# Editing a nanobody against LprC

Our target is the mycobacterial lipoprotein LprC: MTTDILAKTVGADPLDIQSTFVGAICRWQAANPAGLIDITRFWFEQGSLANERKVAEGLKYQIESRSIAGVQSIVMRPNDPNGSCGVASDAAGVVGWWVNPQAPGIDACAQAIKLMELTLSTNS

Our starting nanobody, numbered sequentially along its chain: QVQLVESGGGLVQPGGRLRLSCAASGFTLYIDLIQWYRQSPGTERELVAAIDISDGSTDYGDSVKGRFTISRDNAKTTVYLEMNSLKPEDTATYYCSAFAYYRDYWGRGTQVTVSS

In silico complex, binder last:
């Protein structure tokens, strides 16, 4: 995932994106006209979709099963005021995208799903 | 339940040093990542440093690389930011942030002022 593609996906200027790549976690902070957005990708080669579902259930997040680019996935909503949303997909372990806006007005699920589509399509 | 408390800010002269602390409490499981951000009035928040809590990997913003060091005290769940060779441009409110349980948690910030 390049900075330009990520910026386009979340409606941000690529020059305003800050990124951190630490261990299995990649994070970006992007500036959208509606506010700042924290974006996280994780890839746990030893992880599983079942485990991600179990964690989200324990946190009482709303969970929806979905197929993304032909891959078994879940969409997770914590129902926080700013509308955070995450997606996890059963791909070589588990791959996940989280979009955590710092203000309301962002369709975080649409952004997370699109980021996952792009990720899974480049690996097919 | 999660609380992040920053400390160690203050007034320091150019070329000086400070150590910031971020004390994390209220977790029963784990924290994935702790980051330091800074913000001056009228500017966007800037990433300063990050540490992966499980493997100790670190990353730094370009403006502080080589001058700042992030570290963790595993016994006390405290993260430190050692700031050396401080410049007036480093003047900002410094925020500790934790990514845990797929959510971001923020401290209230601590002020650092670098001035003659």
């Amino acid at each position: 995932m390049t900075t330009d593609i990520l910026a386009k996906t979340v409606g941000a200027d690529p020059l305003d994106i800050q990124s951190t790549f630490v261990g299995a976690i990649c994070r970006w902070q992007a500036a959208n006209p509606a506010g700042l957005i924290d974006i996280t990708r994780f890839w746990f080669e030893q992880g599983s979709l079942a485990n991600e579902r179990k964690v989200a259930e324990g946190l009482k997040y709303q969970i929806e099963s979905r197929s993304i680019a032909g891959v078994q996935s879940i969409v997770m909503r914590p129902n926080d005021p700013n509308g955070s949303c995450g997606v996890a997909s059963d791909a070589a372990g588990v791959v996940g995208w989280w979009v955590n806006p710092q203000a309301p007005g962002i369709d975080a699920c649409a952004q997370a799903i699109k980021l996952m589509e792009l990720t899974l399509s480049t690996n097919s | 339940q999660v609380q992040l408390v920053e400390s160690g800010g203050g007034l320091v002269q150019p070329g000086g040093r400070l150590r910031l602390s971020c004390a994390a409490s209220g977790f029963t499981l784990y924290i994935d990542l702790i980051q330091w951000y800074r913000q001056s009035p009228g500017t966007e928040r800037e990433l300063v440093a990050a540490i992966d809590i499980s493997d100790g990997s670190t990353d730094y913003g370009d403006s502080v690389k080589g001058r700042f060091t992030i570290s963790r005290d595993n016994a006390k769940t405290t993260v430190y930011l050692e700031m050396n060779s401080l410049k007036p441009e480093d003047t900002a409110t410094y925020y500790c942030s934790a990514f845990a349980y797929y959510r971001d948690y923020w401290g209230r910030g601590t002020q650092v002022t670098v001035s003659s």

Every structure and outcome here was computed, and nothing was measured.

## 1. Y30R, S57T and Y101L

We began with an edit in each binder loop. Tyr30 in CDR1 had no steady partner, and Ser57 in CDR2 grazed the target's Val22 and Gly23. Tyr101 in CDR3 lay against target Leu59, its backbone hydrogen-bonded to Tyr61.

Together, these changes seemed to help predicted binding greatly, and we carried them forward. Arg30 formed a salt bridge with Glu52 on a target helix, and Thr57 settled against Val22 and Gly23. Leu101 kept the Leu59 contact but lost the backbone bond. Charge pairing and a snugger fit plausibly helped, though we cannot divide the credit.

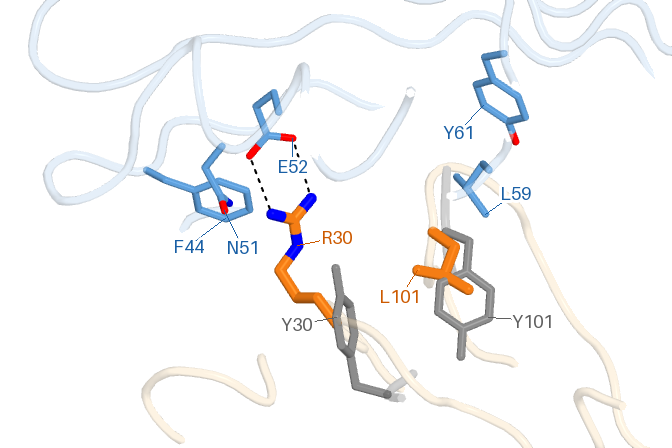
Y101L and Y30R near target Glu52, Leu59 and Tyr61, with old side chains gray, new ones orange and target residues blue. Only one of the repeated predictions is pictured each time, with dashes for its possible hydrogen bonds; the text follows the consensus of the predictions, so the two can differ.

## 2. D52H and Y102N

The binder's Asp52, in CDR2, touched target Val22 and Gly23 and hydrogen-bonded to the Ala24 backbone. Its Tyr102, in CDR3, nestled among target Phe42, Val55, Ala56, Leu59, Met76 and Trp98, hydrogen-bonding to Glu52.

Where these edits were made, predicted affinity fell steeply. No reliable pose emerged, so we had no new contacts to inspect. Asparagine may be too small and polar for that hydrophobic pocket.

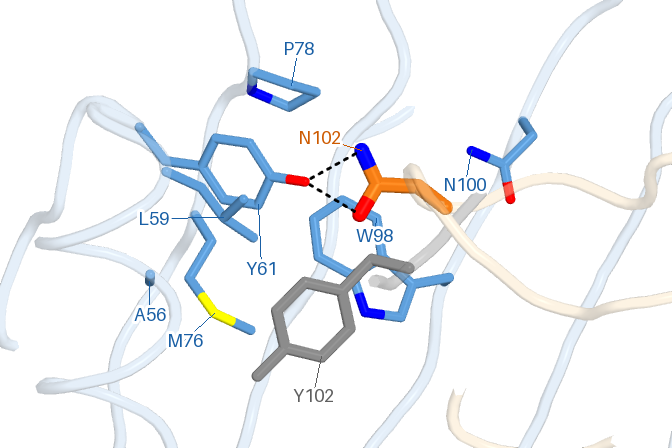
Y102N near target Leu59, Met76 and Trp98.

## 3. L33E and Q35H

In CDR1, Leu33 rested on the target's strand residues Val22, Ile25 and Arg27, while Gln35 brushed Thr20 and Arg27.

When introduced, this pair severely impaired modelled binding, leaving the nanobody's placement uncertain. Even with Arg27 nearby, putting a charged glutamate against valine and isoleucine was probably costly.

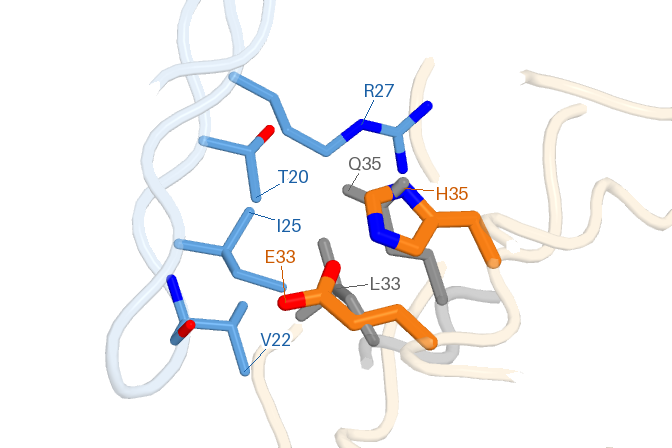
L33E and Q35H beside target Thr20, Val22, Ile25 and Arg27.

## 4. L33I and D52L

Here we returned to binder Leu33, on the strand surface, and Asp52, with its bond to target Ala24.

This variant was expected to bind less tightly than the best design so far. Ile33 lost touch with target Ile25. Leu52 reached that residue but could not make the hydrogen bond, and binder Thr57 left Gly23. Contacts gained elsewhere apparently did not compensate.

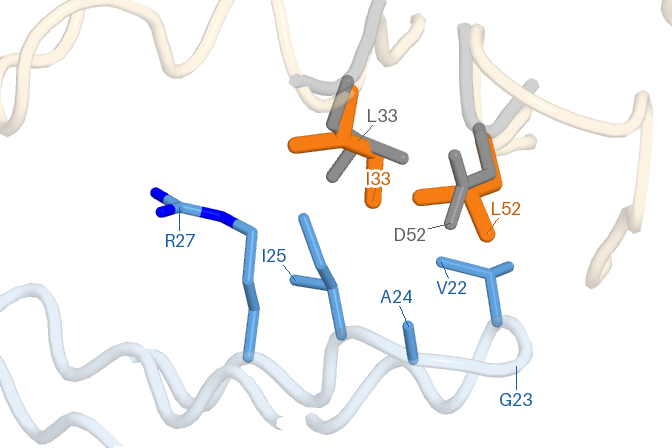
D52L and L33I along target Val22, Gly23, Ala24, Ile25 and Arg27.

## 5. I51E, T57Y and Y102K

In CDR2, Ile51 skimmed target Val22, and Thr57 sat against Val22 and Gly23. Binder Tyr102 occupied its pocket.

In this variant, predicted recognition of the target was far poorer, with no dependable pose. Lysine may have brought an unwelcome charge into the pocket, though either CDR2 edit could also have hurt.

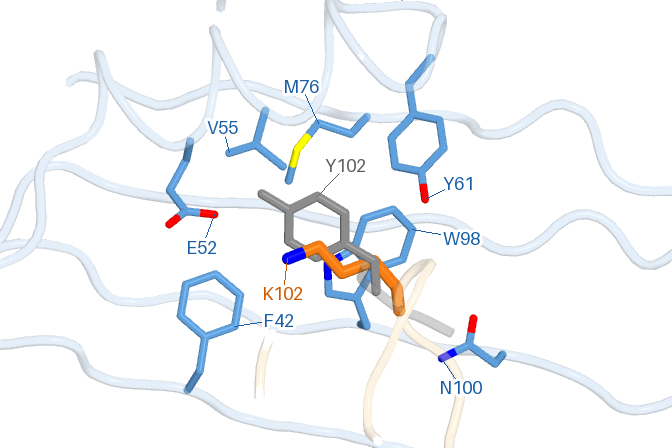
Y102K near target Phe42, Glu52, Val55 and Trp98.

## 6. T57L and Y102L

Next, leucine replaced both binder Thr57, beside target Val22 and Gly23, and Tyr102, among the pocket's nonpolar walls.

The computed effect was strongly unfavorable, and the complex could not be placed with confidence. Leucine is hydrophobic but lacks tyrosine's ring and hydroxyl, so greasiness alone may not satisfy this pocket.

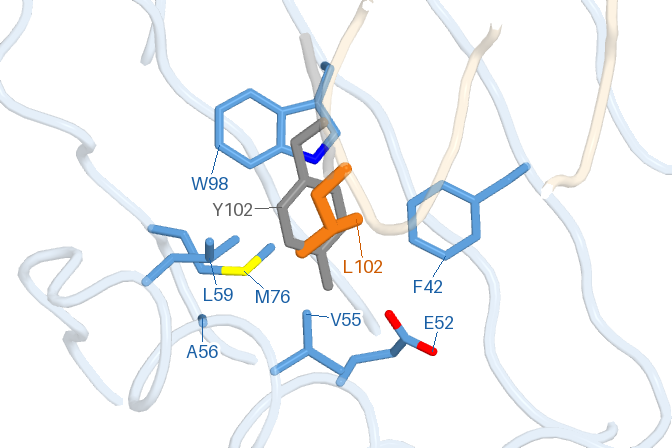
Y102L among target Phe42, Val55, Leu59 and Trp98.

## 7. D32S and Y102R

Asp32 in CDR1 only lightly touched target Ile25 and Phe44, while binder Tyr102 reached both Trp98 and Glu52.

These changes seemed to hurt predicted binding badly, and no clear pose remained. Arginine could in principle pair with Glu52, but it is probably a poor match for the surrounding nonpolar residues.

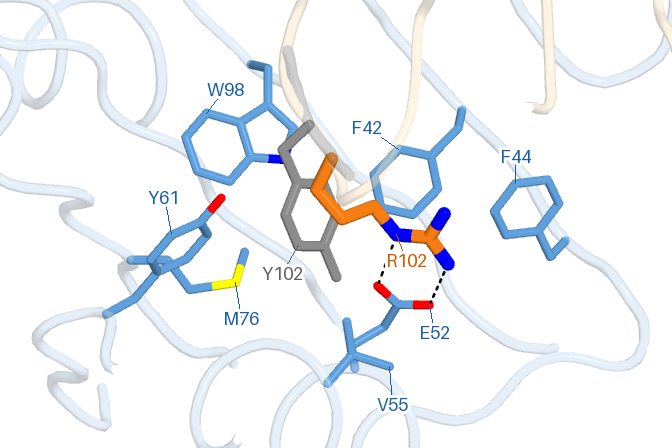
Y102R near target Phe42, Glu52 and Trp98.

## 8. Q35M and D104N

Binder Gln35 made glancing contact with target Thr20 and Arg27. Asp104 in CDR3 formed a salt bridge with Arg27, while lying near the target's like-charged Asp38.

With these edits, modelled affinity dropped sharply, and the docking became unreliable. Asparagine removes the repulsion but also the salt bridge, which may matter more. Methionine's share is unknown.

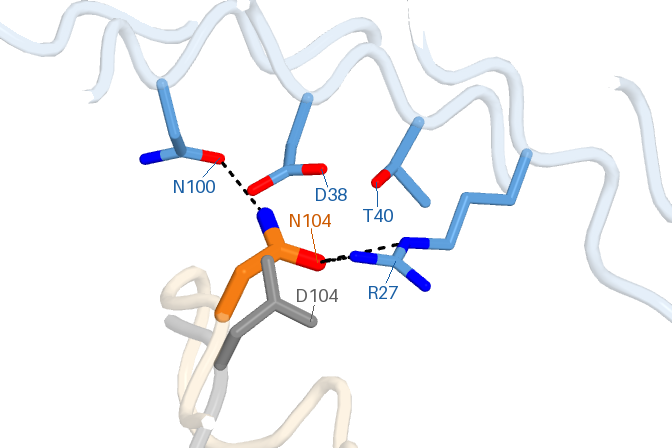
D104N beside target Arg27 and Asp38.

## 9. D52N and D55Y

Both positions lie in CDR2. Asp52 bonded to the target's Ala24 backbone, and Asp55 just reached Gly23 and Ala24.

Introducing the pair impaired predicted binding. Asn52 bonded to the Val22 backbone instead and lost Gly23, while Tyr55 merely grazed Ala24. This suggests the target loop prefers aspartate's original bond, though neither edit was tried alone.

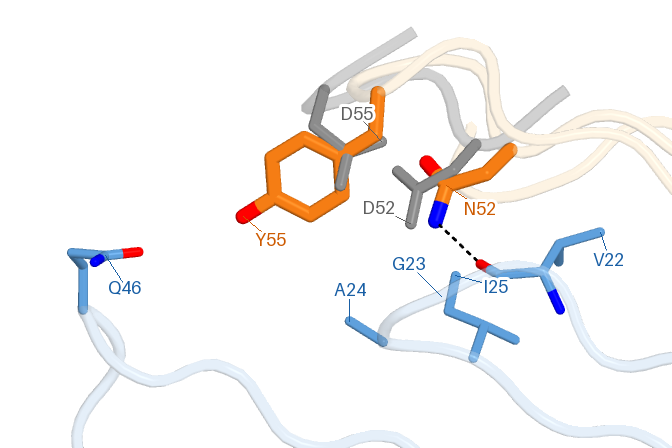
D52N and D55Y near target Val22, Gly23 and Ala24.

## 10. D59L and Y102A

The binder's Asp59, in CDR2, sat at the edge of target Phe21 and Val22. Its Tyr102 lay in the pocket beside Phe42 and Trp98.

This variant was expected to bind much less tightly than the best design so far, and it gave no trustworthy pose. Alanine would presumably leave most of the pocket empty.

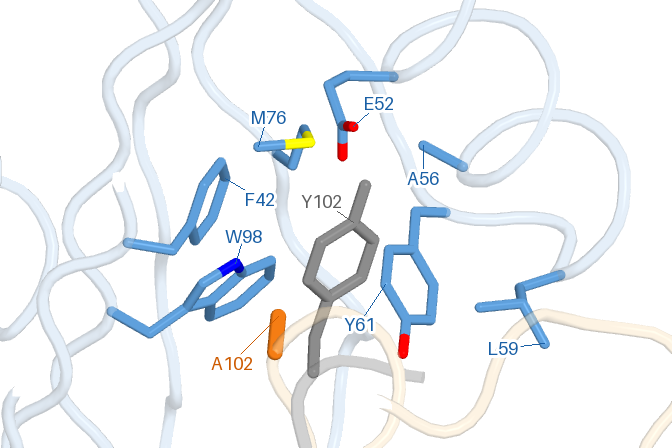
Y102A near target Phe42, Leu59, Met76 and Trp98.

## 11. F99V and Y102S

This trial exchanged two CDR3 rings: Phe99, lying on target Arg27 and Thr40, and the pocket residue Tyr102.

Modelled recognition was much poorer, with no convincing arrangement of the complex. Both replacements are smaller, so lost packing is a likely reason. Serine keeps a hydroxyl, but without tyrosine's reach.

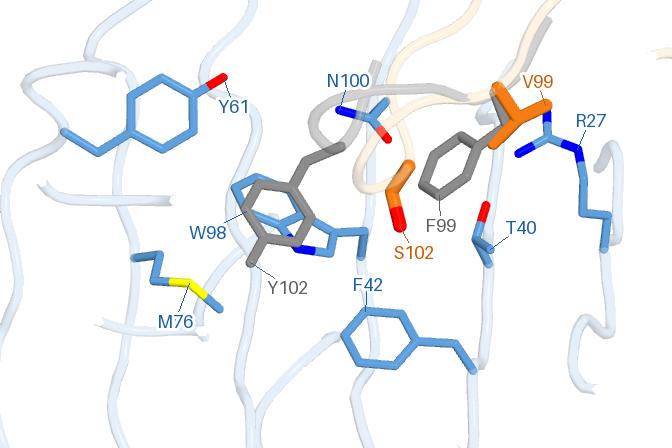
Y102S and F99V, laid onto the earlier design's pose, near target Arg27, Thr40, Phe42 and Trp98.

## 12. D32S and R103W

Binder Asp32 brushed target Ile25 and Phe44, and Arg103 in CDR3 brushed Tyr61.

The predicted effect was heavily unfavorable, and again the pose was uncertain. Such light contacts do not explain so large a loss. Perhaps one of the edits disturbed the shape of a binder loop.

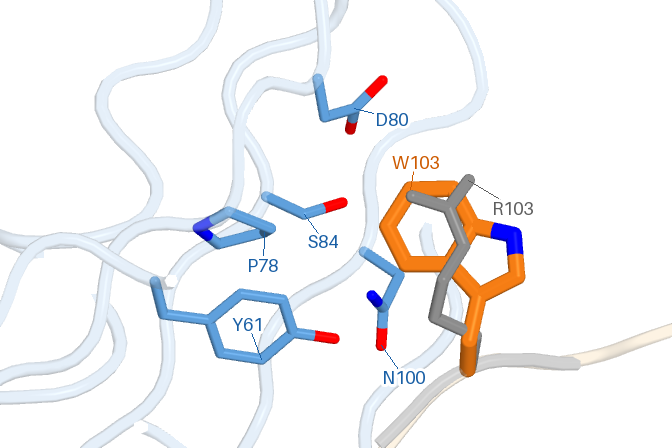
R103W near target Tyr61, Pro78 and Asn100.

## 13. D59L and R103K

Binder Asp59 was on the fringe of target Phe21 and Val22, and Arg103 on the fringe of Tyr61.

These changes seemed to help modelled binding, and we kept both. The binder's new Leu59 leaned on Val22, and its Leu29 gained contact with target Val55. Lys103 had no steady partner. A nonpolar neighbor probably suits Val22 better than a charged one. Since D59L was tolerated here, Y102A becomes the likelier cause of the loss in trial 10.

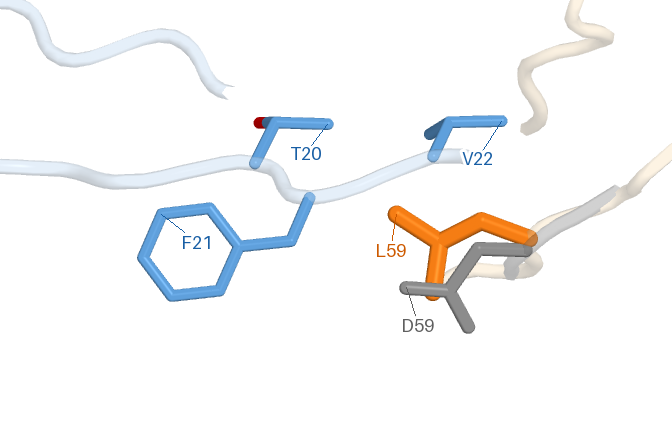
D59L beside target Thr20, Phe21 and Val22.

## 14. L33F, D52I and D55N

Binder Leu33 covered target Val22, Ile25 and Arg27. Asp52 held the Ala24 backbone, and Asp55 hovered near Gly23 and Ala24.

Where all three were replaced, predicted affinity plunged, and no credible pose was found. Isoleucine cannot make aspartate's hydrogen bond, and phenylalanine may have crowded the strand surface.

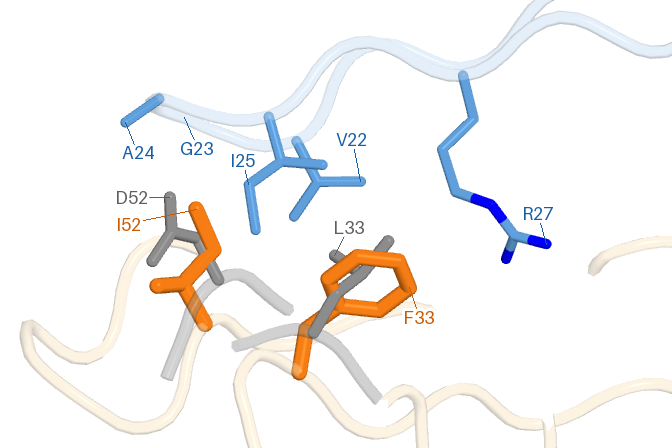
L33F and D52I by target Val22, Ala24, Ile25 and Arg27.

## 15. S54G and L101G

Ser54 in CDR2 had no lasting target contact, while Leu101 in CDR3 rested against the target's Leu59.

Introducing the glycines improved predicted binding, and this became the best design so far. Gly101 gave up the side-chain packing but restored the backbone hydrogen bond to target Tyr61. Binder Leu29 left Val55, and Gly54 remained without a steady partner. Added flexibility may have let the loops settle, though the original Tyr101 also made that bond.

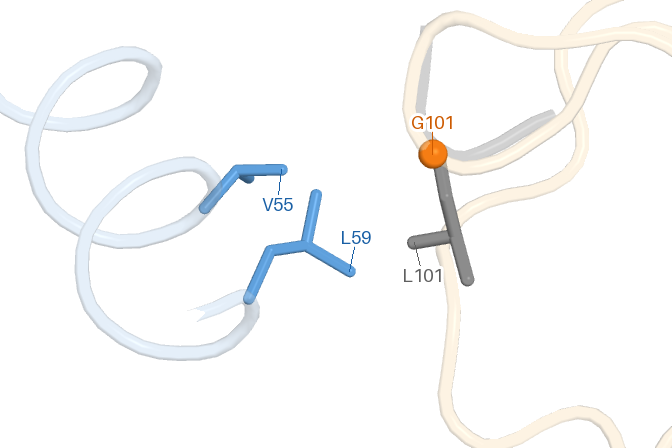
L101G near target Val55 and Leu59.

## 16. R30K, D52S and Y102L

Binder Arg30 paired with target Glu52, and Asp52 bonded to Ala24. Tyr102, still in its pocket, now also touched target Tyr61 and bonded through its backbone to Asn100.

This variant was expected to bind far more weakly than the best design so far, and its pose was unresolved. Lysine preserves the charge, so the other two edits are perhaps the stronger suspects.

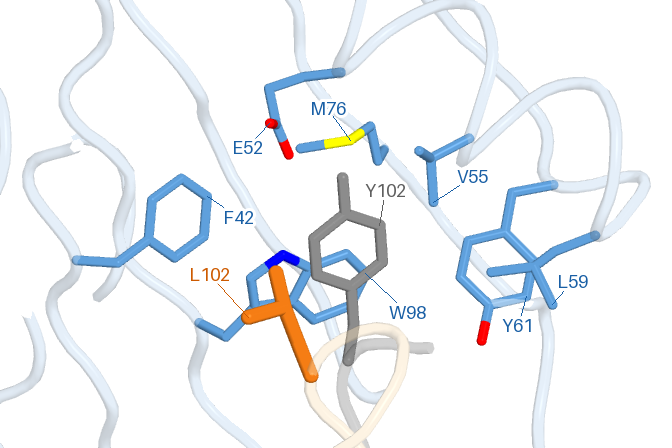
Y102L, laid onto the earlier design's pose, among target Phe42, Val55, Tyr61 and Trp98.

## What LprC wants from a binder

The best design overall came from trial 15: QVQLVESGGGLVQPGGRLRLSCAASGFTLRIDLIQWYRQSPGTERELVAAIDIGDGTTLYGDSVKGRFTISRDNAKTTVYLEMNSLKPEDTATYYCSAFAGYKDYWGRGTQVTVSS

It differed from the start by Y30R, S54G, S57T, D59L, Y101G and R103K. It was predicted to bind far better, with a confidently modelled interface.

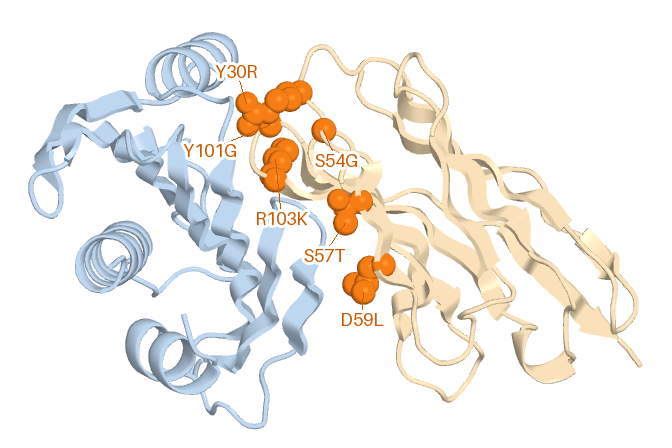
The final complex, with the target pale blue, the binder pale orange and side chains that differ from the start as orange spheres.

The predictions favor tyrosine at binder position 102, filling the pocket around target Phe42, Val55, Met76 and Trp98 and hydrogen-bonding to Glu52. Every variant replacing it fared far worse, although each carried other edits and no other aromatic was tried.

Around the target's Val22, they favor modest nonpolar surfaces from binder Leu33, Thr57 and Leu59, with Asp52 holding the Ala24 backbone. They also favor complementary charges: binder Arg30 against target Glu52, and Asp104 against Arg27, where Phe99 adds packing. Binder position 101 can do without a side chain, bonding to Tyr61 through its backbone.

On this evidence, avoid shrinking or charging position 102, putting charge or extra bulk at 33, and giving up the aspartates at 52 and 104. Because the edits always came in groups, each of these preferences remains an inference.